# Binding an AraC-like ligand binding domain with a minibinder

The target is an AraC-like ligand binding domain protein from Eubacteriales.

Target sequence: MKNLNTYWLREMPDSDFCVDIFKKNHVKRGENIRLHWHEHLQFYYFVKGEAFLECGHNRFEVSPGSIVVINSNELHYLESLSNDLEFDVIRIDPTFLFSNQVDLLQTKYLAPLASNRISFRNLIENDTGVLECVTKILQEYYSKKVGYELAVKASIYQLIVLLLRVLSPEYN

Starting minibinder: DEAVRRRQFELRDLGKIQIEEMKRRRAAAGLPPVDQFLVTPYQEPDGTVIRTVEAITDPAEQKQYA

Predicted structure:
Amino acid sequence: MKNLNTYWLREMPDSDFCVDIFKKNHVKRGENIRLHWHEHLQFYYFVKGEAFLECGHNRFEVSPGSIVVINSNELHYLESLSNDLEFDVIRIDPTFLFSNQVDLLQTKYLAPLASNRISFRNLIENDTGVLECVTKILQEYYSKKVGYELAVKASIYQLIVLLLRVLSPEYN
Amino acid sequence: DEAVRRRQFELRDLGKIQIEEMKRRRAAAGLPPVDQFLVTPYQEPDGTVIRTVEAITDPAEQKQYA
């Protein structure tokens, strides 16, 4: 009997705002996130410590300042290499970005992302624009000032633009 | 690889049906709701694919998925 790949279903805390953001901290060496997949587009932002990541077939280590992109439906695994790993998680149901009317954004970018016809690079380091978008999302979500839901959604769109441009031949 | 992805989605969708049945049975038994589930497909030597579906109720296990 062969294990084909574990699917994880996690119900979003708020069905009307399908973005789930939280911090993992005080993660000890050897603690892990098991190999699994889900529909969510997901990001890790590493604040403290080091970790080992597997995303699809890509294997790499991360350190403070690293941003990891987990594409929708992408197998991933994380193991802490430090006794006090700290990172933020941004988990997005990609259908949260869809509109009621199918439009150019949806057909050209968002649906292909959700179906893996477009896939982002997993490891982003030393990209000021991407970093600013990610930290903006976190700041808005944690502060919850009036309008933060709009700001988070707008910043997710901008982040997608930047990540699409990372795939461009002109990128650095 | 498109065919592999399609098969994964089919197996997930069958597992989701089992998840919904499991949620209804838990509610009828008065058990607390669960918001995390695993669907694990297995291929037997004869090519038959089976799947296990489980609710994750242990907080320590819940922390191992994200």
């Amino acid at each position: 009997m062969k294990n084909l790949n574990t699917y994880w279903l996690r119900e979003m805390p708020d069905s009307d705002f399908c973005v789930d953001i939280f911090k993992k901290n005080h993660v000890k060496r050897g603690e892990n996130i098991r190999l699994h997949w889900h529909e969510h587009l997901q990001f890790y932002y590493f604040v403290k410590g080091e970790a080992f990541l597997e995303c699809g077939h890509n294997r790499f280590e991360v350190s403070p300042g690293s941003i990891v992109v987990i594409n929708s439906n992408e197998l991933h695994y994380l193991e802490s290499l430090s006794n006090d790993l700290e990172f933020d998680v941004i988990r997005i149901d990609p259908t949260f970005l869809f509109s009621n009317q199918v439009d150019l954004l949806q057909t050209k970018y968002l649906a292909p992302l959700a179906s893996n016809r477009i896939s982002f690079r997993n490891l982003i380091e030393n990209d000021t624009g991407v970093l600013e978008c990610v930290t903006k999302i976190l700041q808005e979500y944690y502060s919850k000032k009036v309008g933060y839901e709009l700001a988070v959604k707008a910043s997710i769109y901008q982040l997608i633009v930047l990540l699409l441009r990372v795939l461009s031949p002109e990128y650095n | 690889d498109e065919a592999v992805r399609r098969r994964q989605f089919e197996l997930r969708d069958l597992g989701k049906i089992q998840i919904e049945e499991m949620k209804r049975r838990r509610a009828a038994a008065g058990l607390p709701p669960v918001d995390q589930f695993l669907v694990t497909p297995y291929q037997e030597p004869d090519g038959t694919v089976i799947r296990t579906v489980e609710a994750i109720t242990d907080p320590a296990e819940q922390k191992q998925y994200a």

All structures and binding effects described here are computed, and only experiment could confirm them.

## The binder's first strand and first helix

The first design changes binder glutamine 43, whose backbone hydrogen-bonds to target Lys2, to glutamate. The predicted effect on binding is neutral. Glu43 only grazes target Met1 and Lys2, suggesting that the lost bond matters little. The starting design remains the parent sequence.

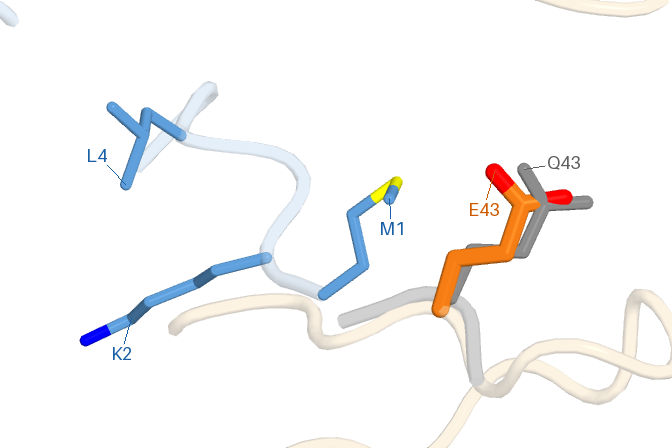
Glutamine 43 to glutamate near target Met1, Lys2 and Leu4, with the old side chain gray, the new one orange and target residues blue. Dashes in these pictures mark polar contacts in a single prediction; only those that persist from model to model count as bonds in the text.

The next design changes glutamine 8 to leucine, phenylalanine 9 to histidine and phenylalanine 37 to leucine. The original residues respectively brush target Asn5 and Trp37, rest against target Trp37 and Asn73, and pair with target Leu9. This variant is predicted to engage far less strongly than the parent. No reliable binding mode emerges; lost aromatic packing may contribute, but the replacements cannot be separated.

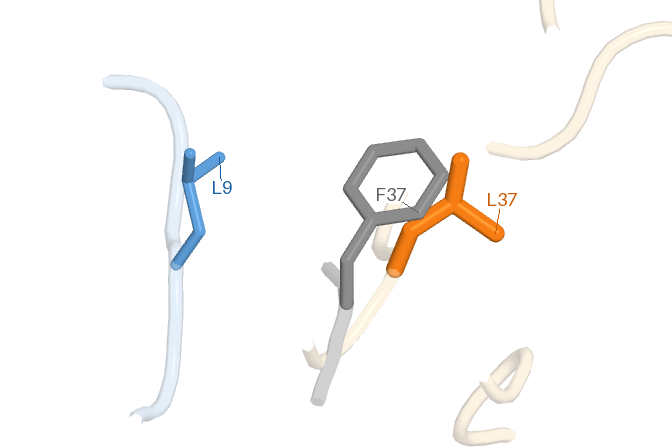
Phenylalanine 37 to leucine near target Leu9, with the variant overlaid on the earlier design's pose.

Phenylalanine 37 to tyrosine, leucine 38 to methionine and tyrosine 42 to glutamate alter strand residues that contact target Leu9, Thr6 and Trp8, and Met1 through Asn3, respectively. The computed result is far worse. Tyr37 and Met38 keep their partners, but Glu42 has no lasting contact and binder Pro41 leaves target Leu4. This end of the strand may be coming loose.

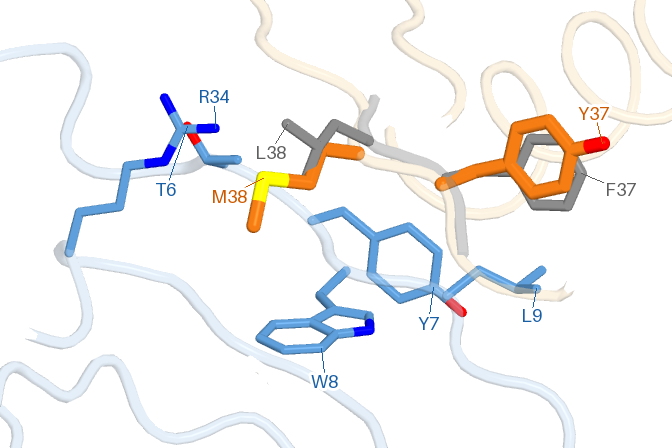
Leucine 38 to methionine and phenylalanine 37 to tyrosine beside target Thr6, Tyr7, Trp8, Leu9 and Arg34.

Glutamine 8 to isoleucine changes a first-helix residue that only skims target Asn5 and Trp37. The binder's modelled hold tightens. Ile8 lies against target Trp37, while binder Arg5 gains contact with target Asn116 and a hydrogen bond to the Ser115 backbone. A branched hydrocarbon probably suits this aromatic neighborhood better than an amide. This design becomes the parent sequence.

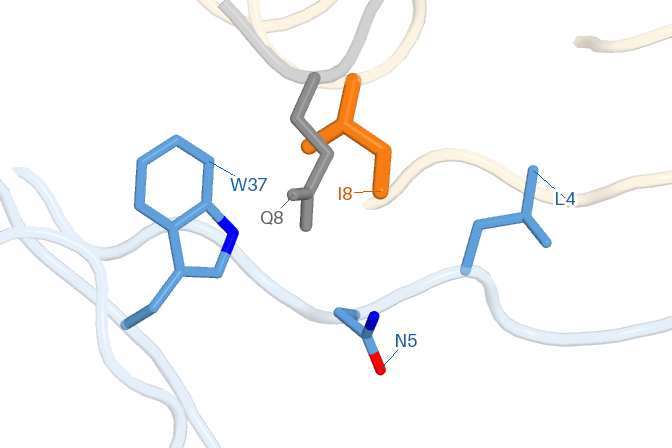
Glutamine 8 to isoleucine near target Leu4, Asn5 and Trp37.

## Contacts with target Leu9 and Arg34

Phenylalanine 37 to tryptophan enlarges a binder residue that meets target Leu9 through both packing and backbone hydrogen bonding. The prediction is an equivalent binder, and the parent stays. Both interactions survive, so the larger ring apparently adds nothing useful.

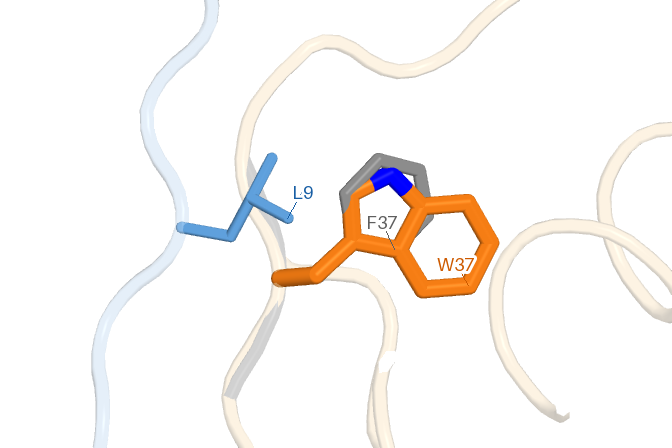
Phenylalanine 37 to tryptophan beside target Leu9.

Lysine 16 to tyrosine replaces a helix residue that lies across target Tyr7 and Leu9 and forms a salt bridge with target Glu39. Predicted binding deteriorates sharply, leaving no dependable pose. Lysine offers a flexible hydrocarbon stem and a positive tip, a combination that a bulky, neutral ring probably cannot replace here.

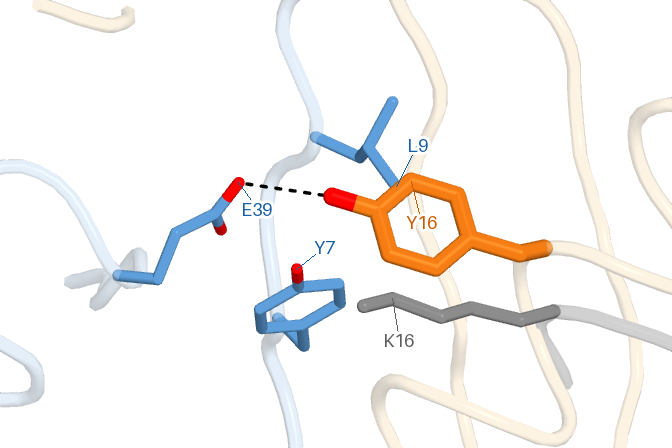
Lysine 16 to tyrosine near target Tyr7, Leu9 and Glu39.

Glutamine 64 to leucine alters the second helix, where the glutamine rests on target Arg34 and bonds to its backbone. The computed effect is neutral, so the parent is kept. Leu64 preserves both interactions, and binder Tyr65 gains a hydrogen bond to that arginine. The amide appears dispensable.

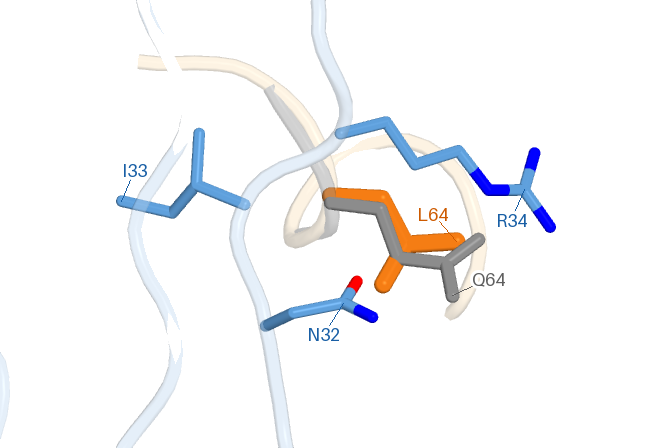
Glutamine 64 to leucine beside target Asn32, Ile33 and Arg34.

## Around target Thr6, Tyr7 and Trp37

Threonine 40 to serine, proline 41 to phenylalanine and glutamine 43 to glutamate arrive together. Thr40 hydrogen-bonds to target Thr6, Pro41 pairs with target Leu4, and Gln43 contacts target Lys2 and Leu4. The variant is predicted to engage more strongly and becomes the parent sequence.

Ser40 and Glu43 retain their predecessors' contacts. Phe41 adds backbone bonding to target Asn5 and nestles against Asn5, Tyr7 and Trp37, although binder Arg5 and Ile8 lose their recent gains. Unlike proline, phenylalanine has a backbone NH to donate, and its ring can reach the target's aromatics. That is a plausible explanation, though this design alone cannot assign credit.

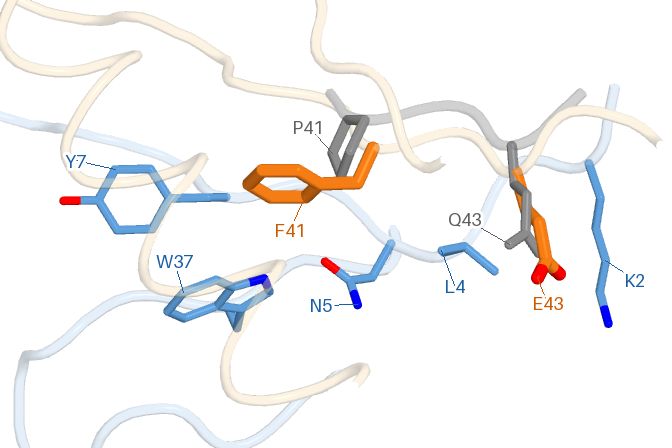
Proline 41 to phenylalanine and glutamine 43 to glutamate beside target Lys2, Leu4, Asn5, Tyr7 and Trp37.

Serine 40 to alanine removes the hydroxyl from a residue hydrogen-bonded to target Thr6. The calculation finds no real difference, and Ser40 stays. Ala40 makes only glancing contact with target Asn3, Asn5 and Thr6, so the bond seems to be worth little.

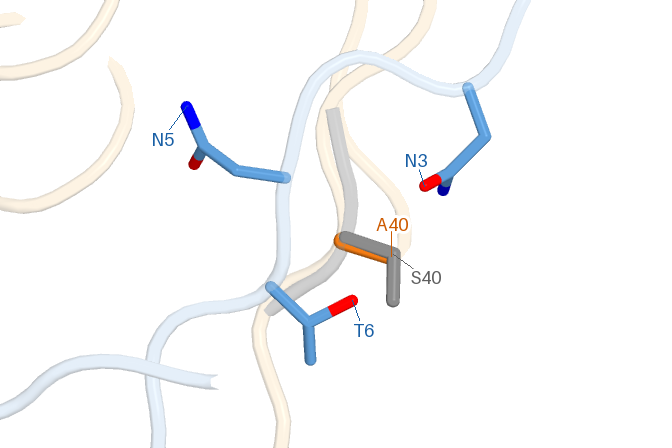
Serine 40 to alanine near target Asn3, Asn5 and Thr6.

Isoleucine 8 to glutamine restores the starting residue at a position now only lightly touching target Leu4, Asn5 and Trp37. The modelled hold becomes much looser. Gln8 itself contacts target Trp37, but binder Phe41 loses its packing on Tyr7 and Trp37, and binder Arg5 loses a hydrogen bond to target Asn116. Isoleucine may therefore help by supporting its neighbors.

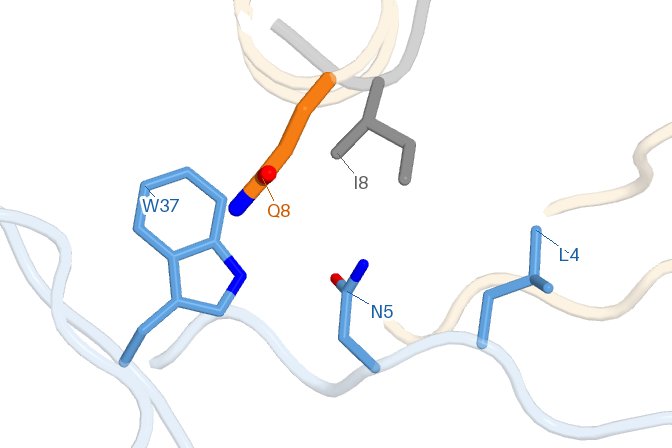
Isoleucine 8 to glutamine near target Leu4, Asn5 and Trp37.

Lysine 16 to isoleucine, valine 39 to leucine and phenylalanine 41 to methionine change residues that all lean on target Tyr7. The prediction is a severely impaired binder. Leu39 keeps its contacts, but Ile16 loses the salt bridge to target Glu39, and Met41 reaches neither target Tyr7 nor Trp37. Either loss could contribute.

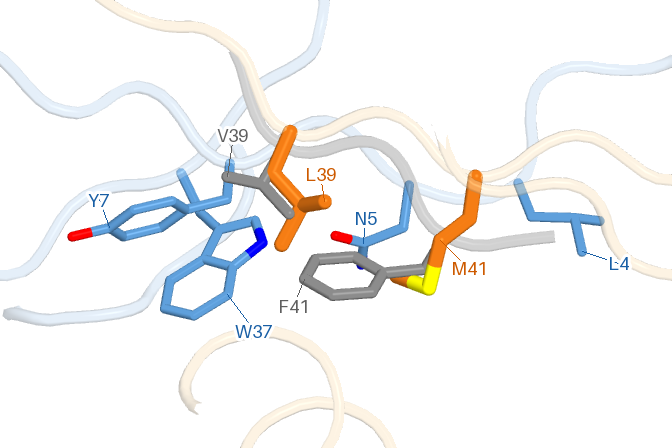
Phenylalanine 41 to methionine and valine 39 to leucine beside target Leu4, Asn5, Tyr7 and Trp37.

Phenylalanine 41 to alanine removes only the ring that lies against target Asn5, Tyr7 and Trp37. Binding is expected to deteriorate. Backbone bonds to target Leu4 and Asn5 persist while the side-chain packing disappears, and new contacts from binder Arg5 and Ile8 do not make up the difference. The ring itself appears to matter.

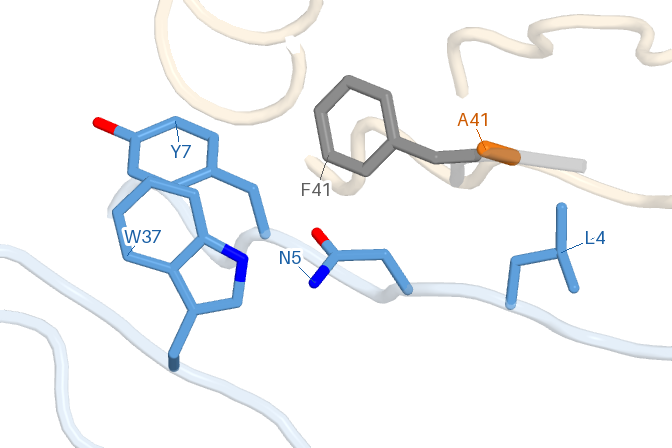
Phenylalanine 41 to alanine near target Leu4, Asn5, Tyr7 and Trp37.

## The central strand pairing and its flanks

Lysine 16 to tyrosine returns, accompanied by glutamine 36 to glutamate and proline 45 to valine. Lys16 bridges to target Glu39, Gln36 contacts target Trp8 and Arg10, and Pro45 grazes target Met1. The predicted effect is strongly negative, with no convincing placement of the binder. Tyr16 alone did as much earlier, so little can be learned about its companions.

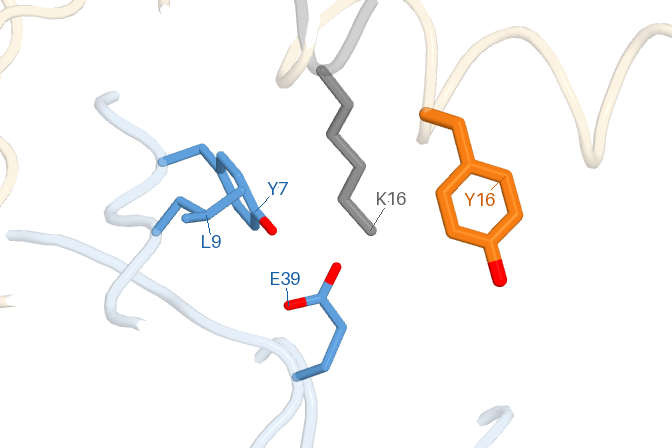
Lysine 16 to tyrosine near target Tyr7, Leu9 and Glu39, with the variant overlaid on the earlier design's pose.

Phenylalanine 9 to leucine, valine 39 to glutamate and isoleucine 56 to tyrosine affect, respectively, packing on target Trp37 and Asn73, pairing with target Tyr7, and a faint contact with target Trp8. The variant is predicted to engage far less strongly and finds no reliable pose. Placing a charge against target Tyr7 may be costly, as may losing the ring of binder Phe9.

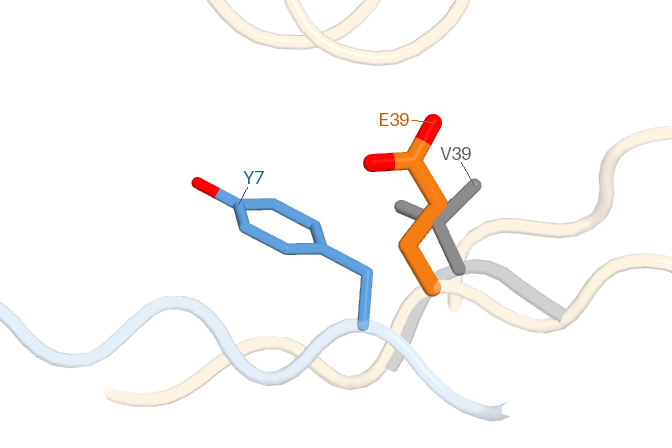
Valine 39 to glutamate beside target Tyr7.

Serine 40 to threonine puts back the starting residue opposite target Thr6, the serine's hydrogen-bond partner. Computed binding is about the same, and the parent stands. Thr40 only brushes the target here. Its equivalence to serine strengthens the inference that Phe41 drove the earlier gain.

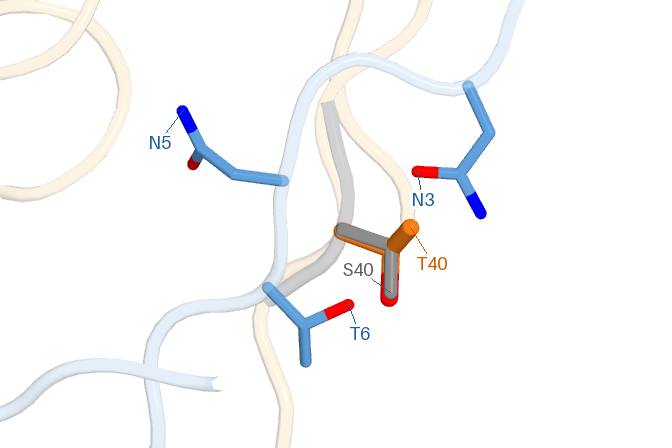
Serine 40 to threonine near target Asn3, Asn5 and Thr6.

Glutamine 64 to arginine adds a positive charge to a residue that packs against and hydrogen-bonds to target Arg34. The modelled hold is neither tighter nor looser, and glutamine stays. Arg64 keeps the backbone bond and gains hydrogen bonds to target Asn32, which repulsion from Arg34 may offset.

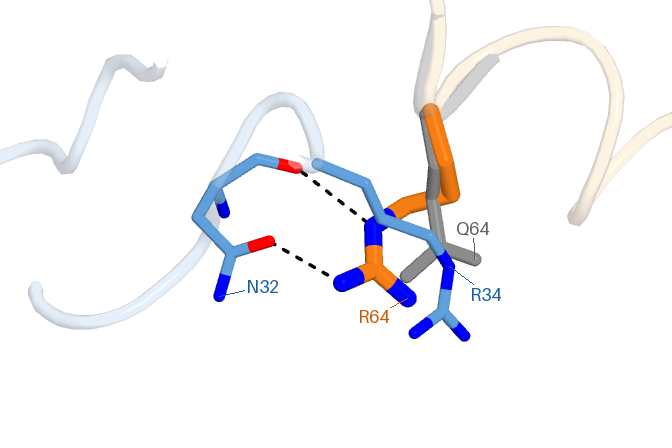
Glutamine 64 to arginine beside target Asn32 and Arg34.

## The target's amino-terminal segment

Tyrosine 42 to threonine shrinks a side chain lying along target Met1, Lys2 and Asn3. The prediction is an impaired binder. Thr42 still touches those residues, but binder Ser40 loses target Thr6, Phe41 loses Trp37, and Ile50 loses Met1. The large ring may help to seat the whole strand.

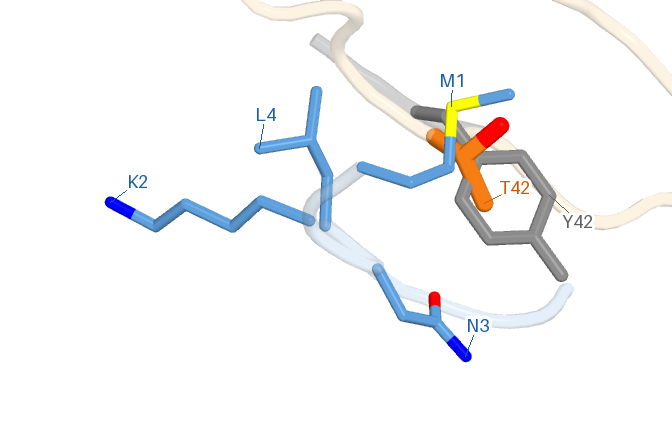
Tyrosine 42 to threonine beside target Met1, Lys2, Asn3 and Leu4.

Glutamate 44 to histidine changes a strand residue resting on target Met1. Predicted binding deteriorates. His44 keeps that contact and binder Arg5 gains a bond to the target Ser115 backbone, so the contacts do not explain the decline.

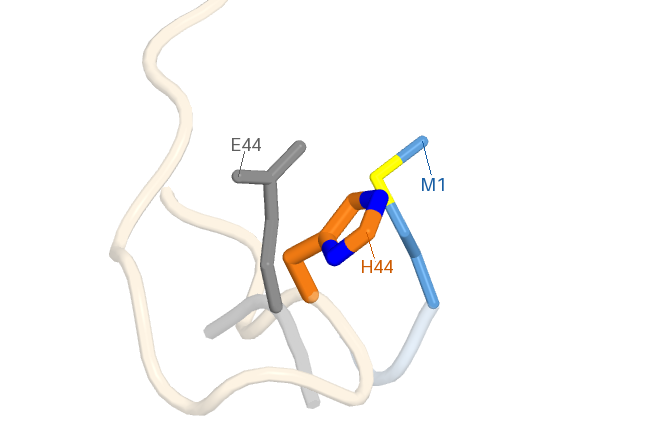
Glutamate 44 to histidine beside target Met1.

Arginine 5 to glutamine, leucine 38 to glutamine and phenylalanine 41 to valine alter residues that respectively contact target Asn116, Thr6 and Trp8, and Asn5, Tyr7 and Trp37. The computed effect is strongly negative. Gln5 has no persistent partner, Gln38 loses target Trp8, and Val41 packs only against target Leu4. Reduced contact with the target's aromatics is a likely contributor.

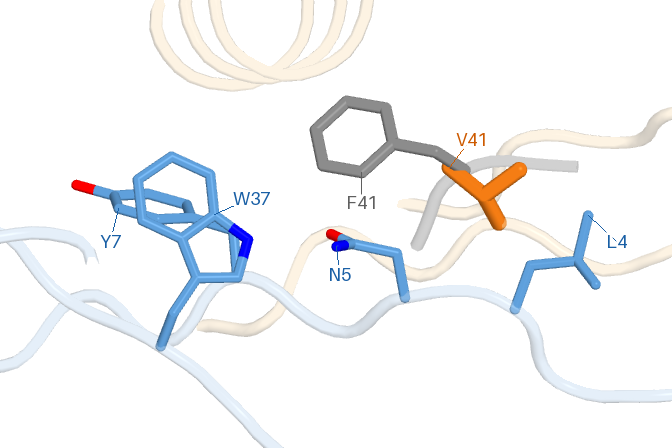
Phenylalanine 41 to valine near target Leu4, Asn5, Tyr7 and Trp37.

## What the target asks of a binder

The best design carries Ile8, Ser40, Phe41 and Glu43. It is predicted to bind far better than the starting design, with a confidently modelled interface.

Final sequence: DEAVRRRIFELRDLGKIQIEEMKRRRAAAGLPPVDQFLVSFYEEPDGTVIRTVEAITDPAEQKQYA

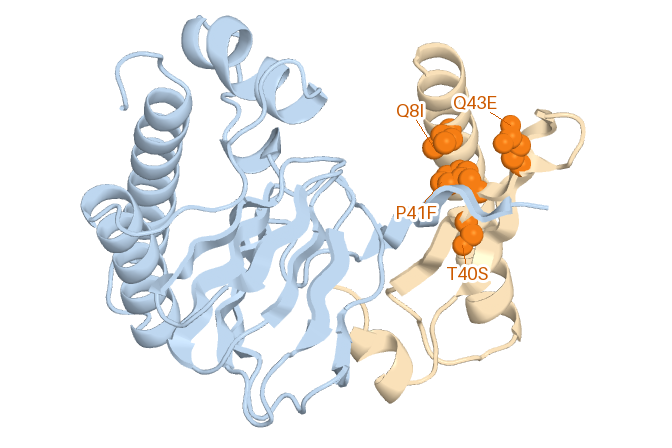
The final complex, with the target pale blue, the binder pale orange and side chains that differ from the start as orange spheres.

The predictions favor a binder strand that pairs with the target's amino-terminal strand through backbone hydrogen bonds, with a helix packed alongside. They favor phenylalanine at binder position 41 to reach target Tyr7 and Trp37, isoleucine at 8 apparently to support it, and lysine at 16 to span target Tyr7 and Leu9 and meet Glu39. Tyrosine is preferred to threonine at 42, and glutamate to histidine at 44. Keeping Phe9, Leu38 and Val39 seems prudent, although they change only in combinations.

The models tolerate phenylalanine or tryptophan at 37, small residues at 40, glutamine or glutamate at 43, and varied side chains at 64. They disfavor glutamine at 8, tyrosine at 16, and trimming the aromatic side chains at 41 and 42.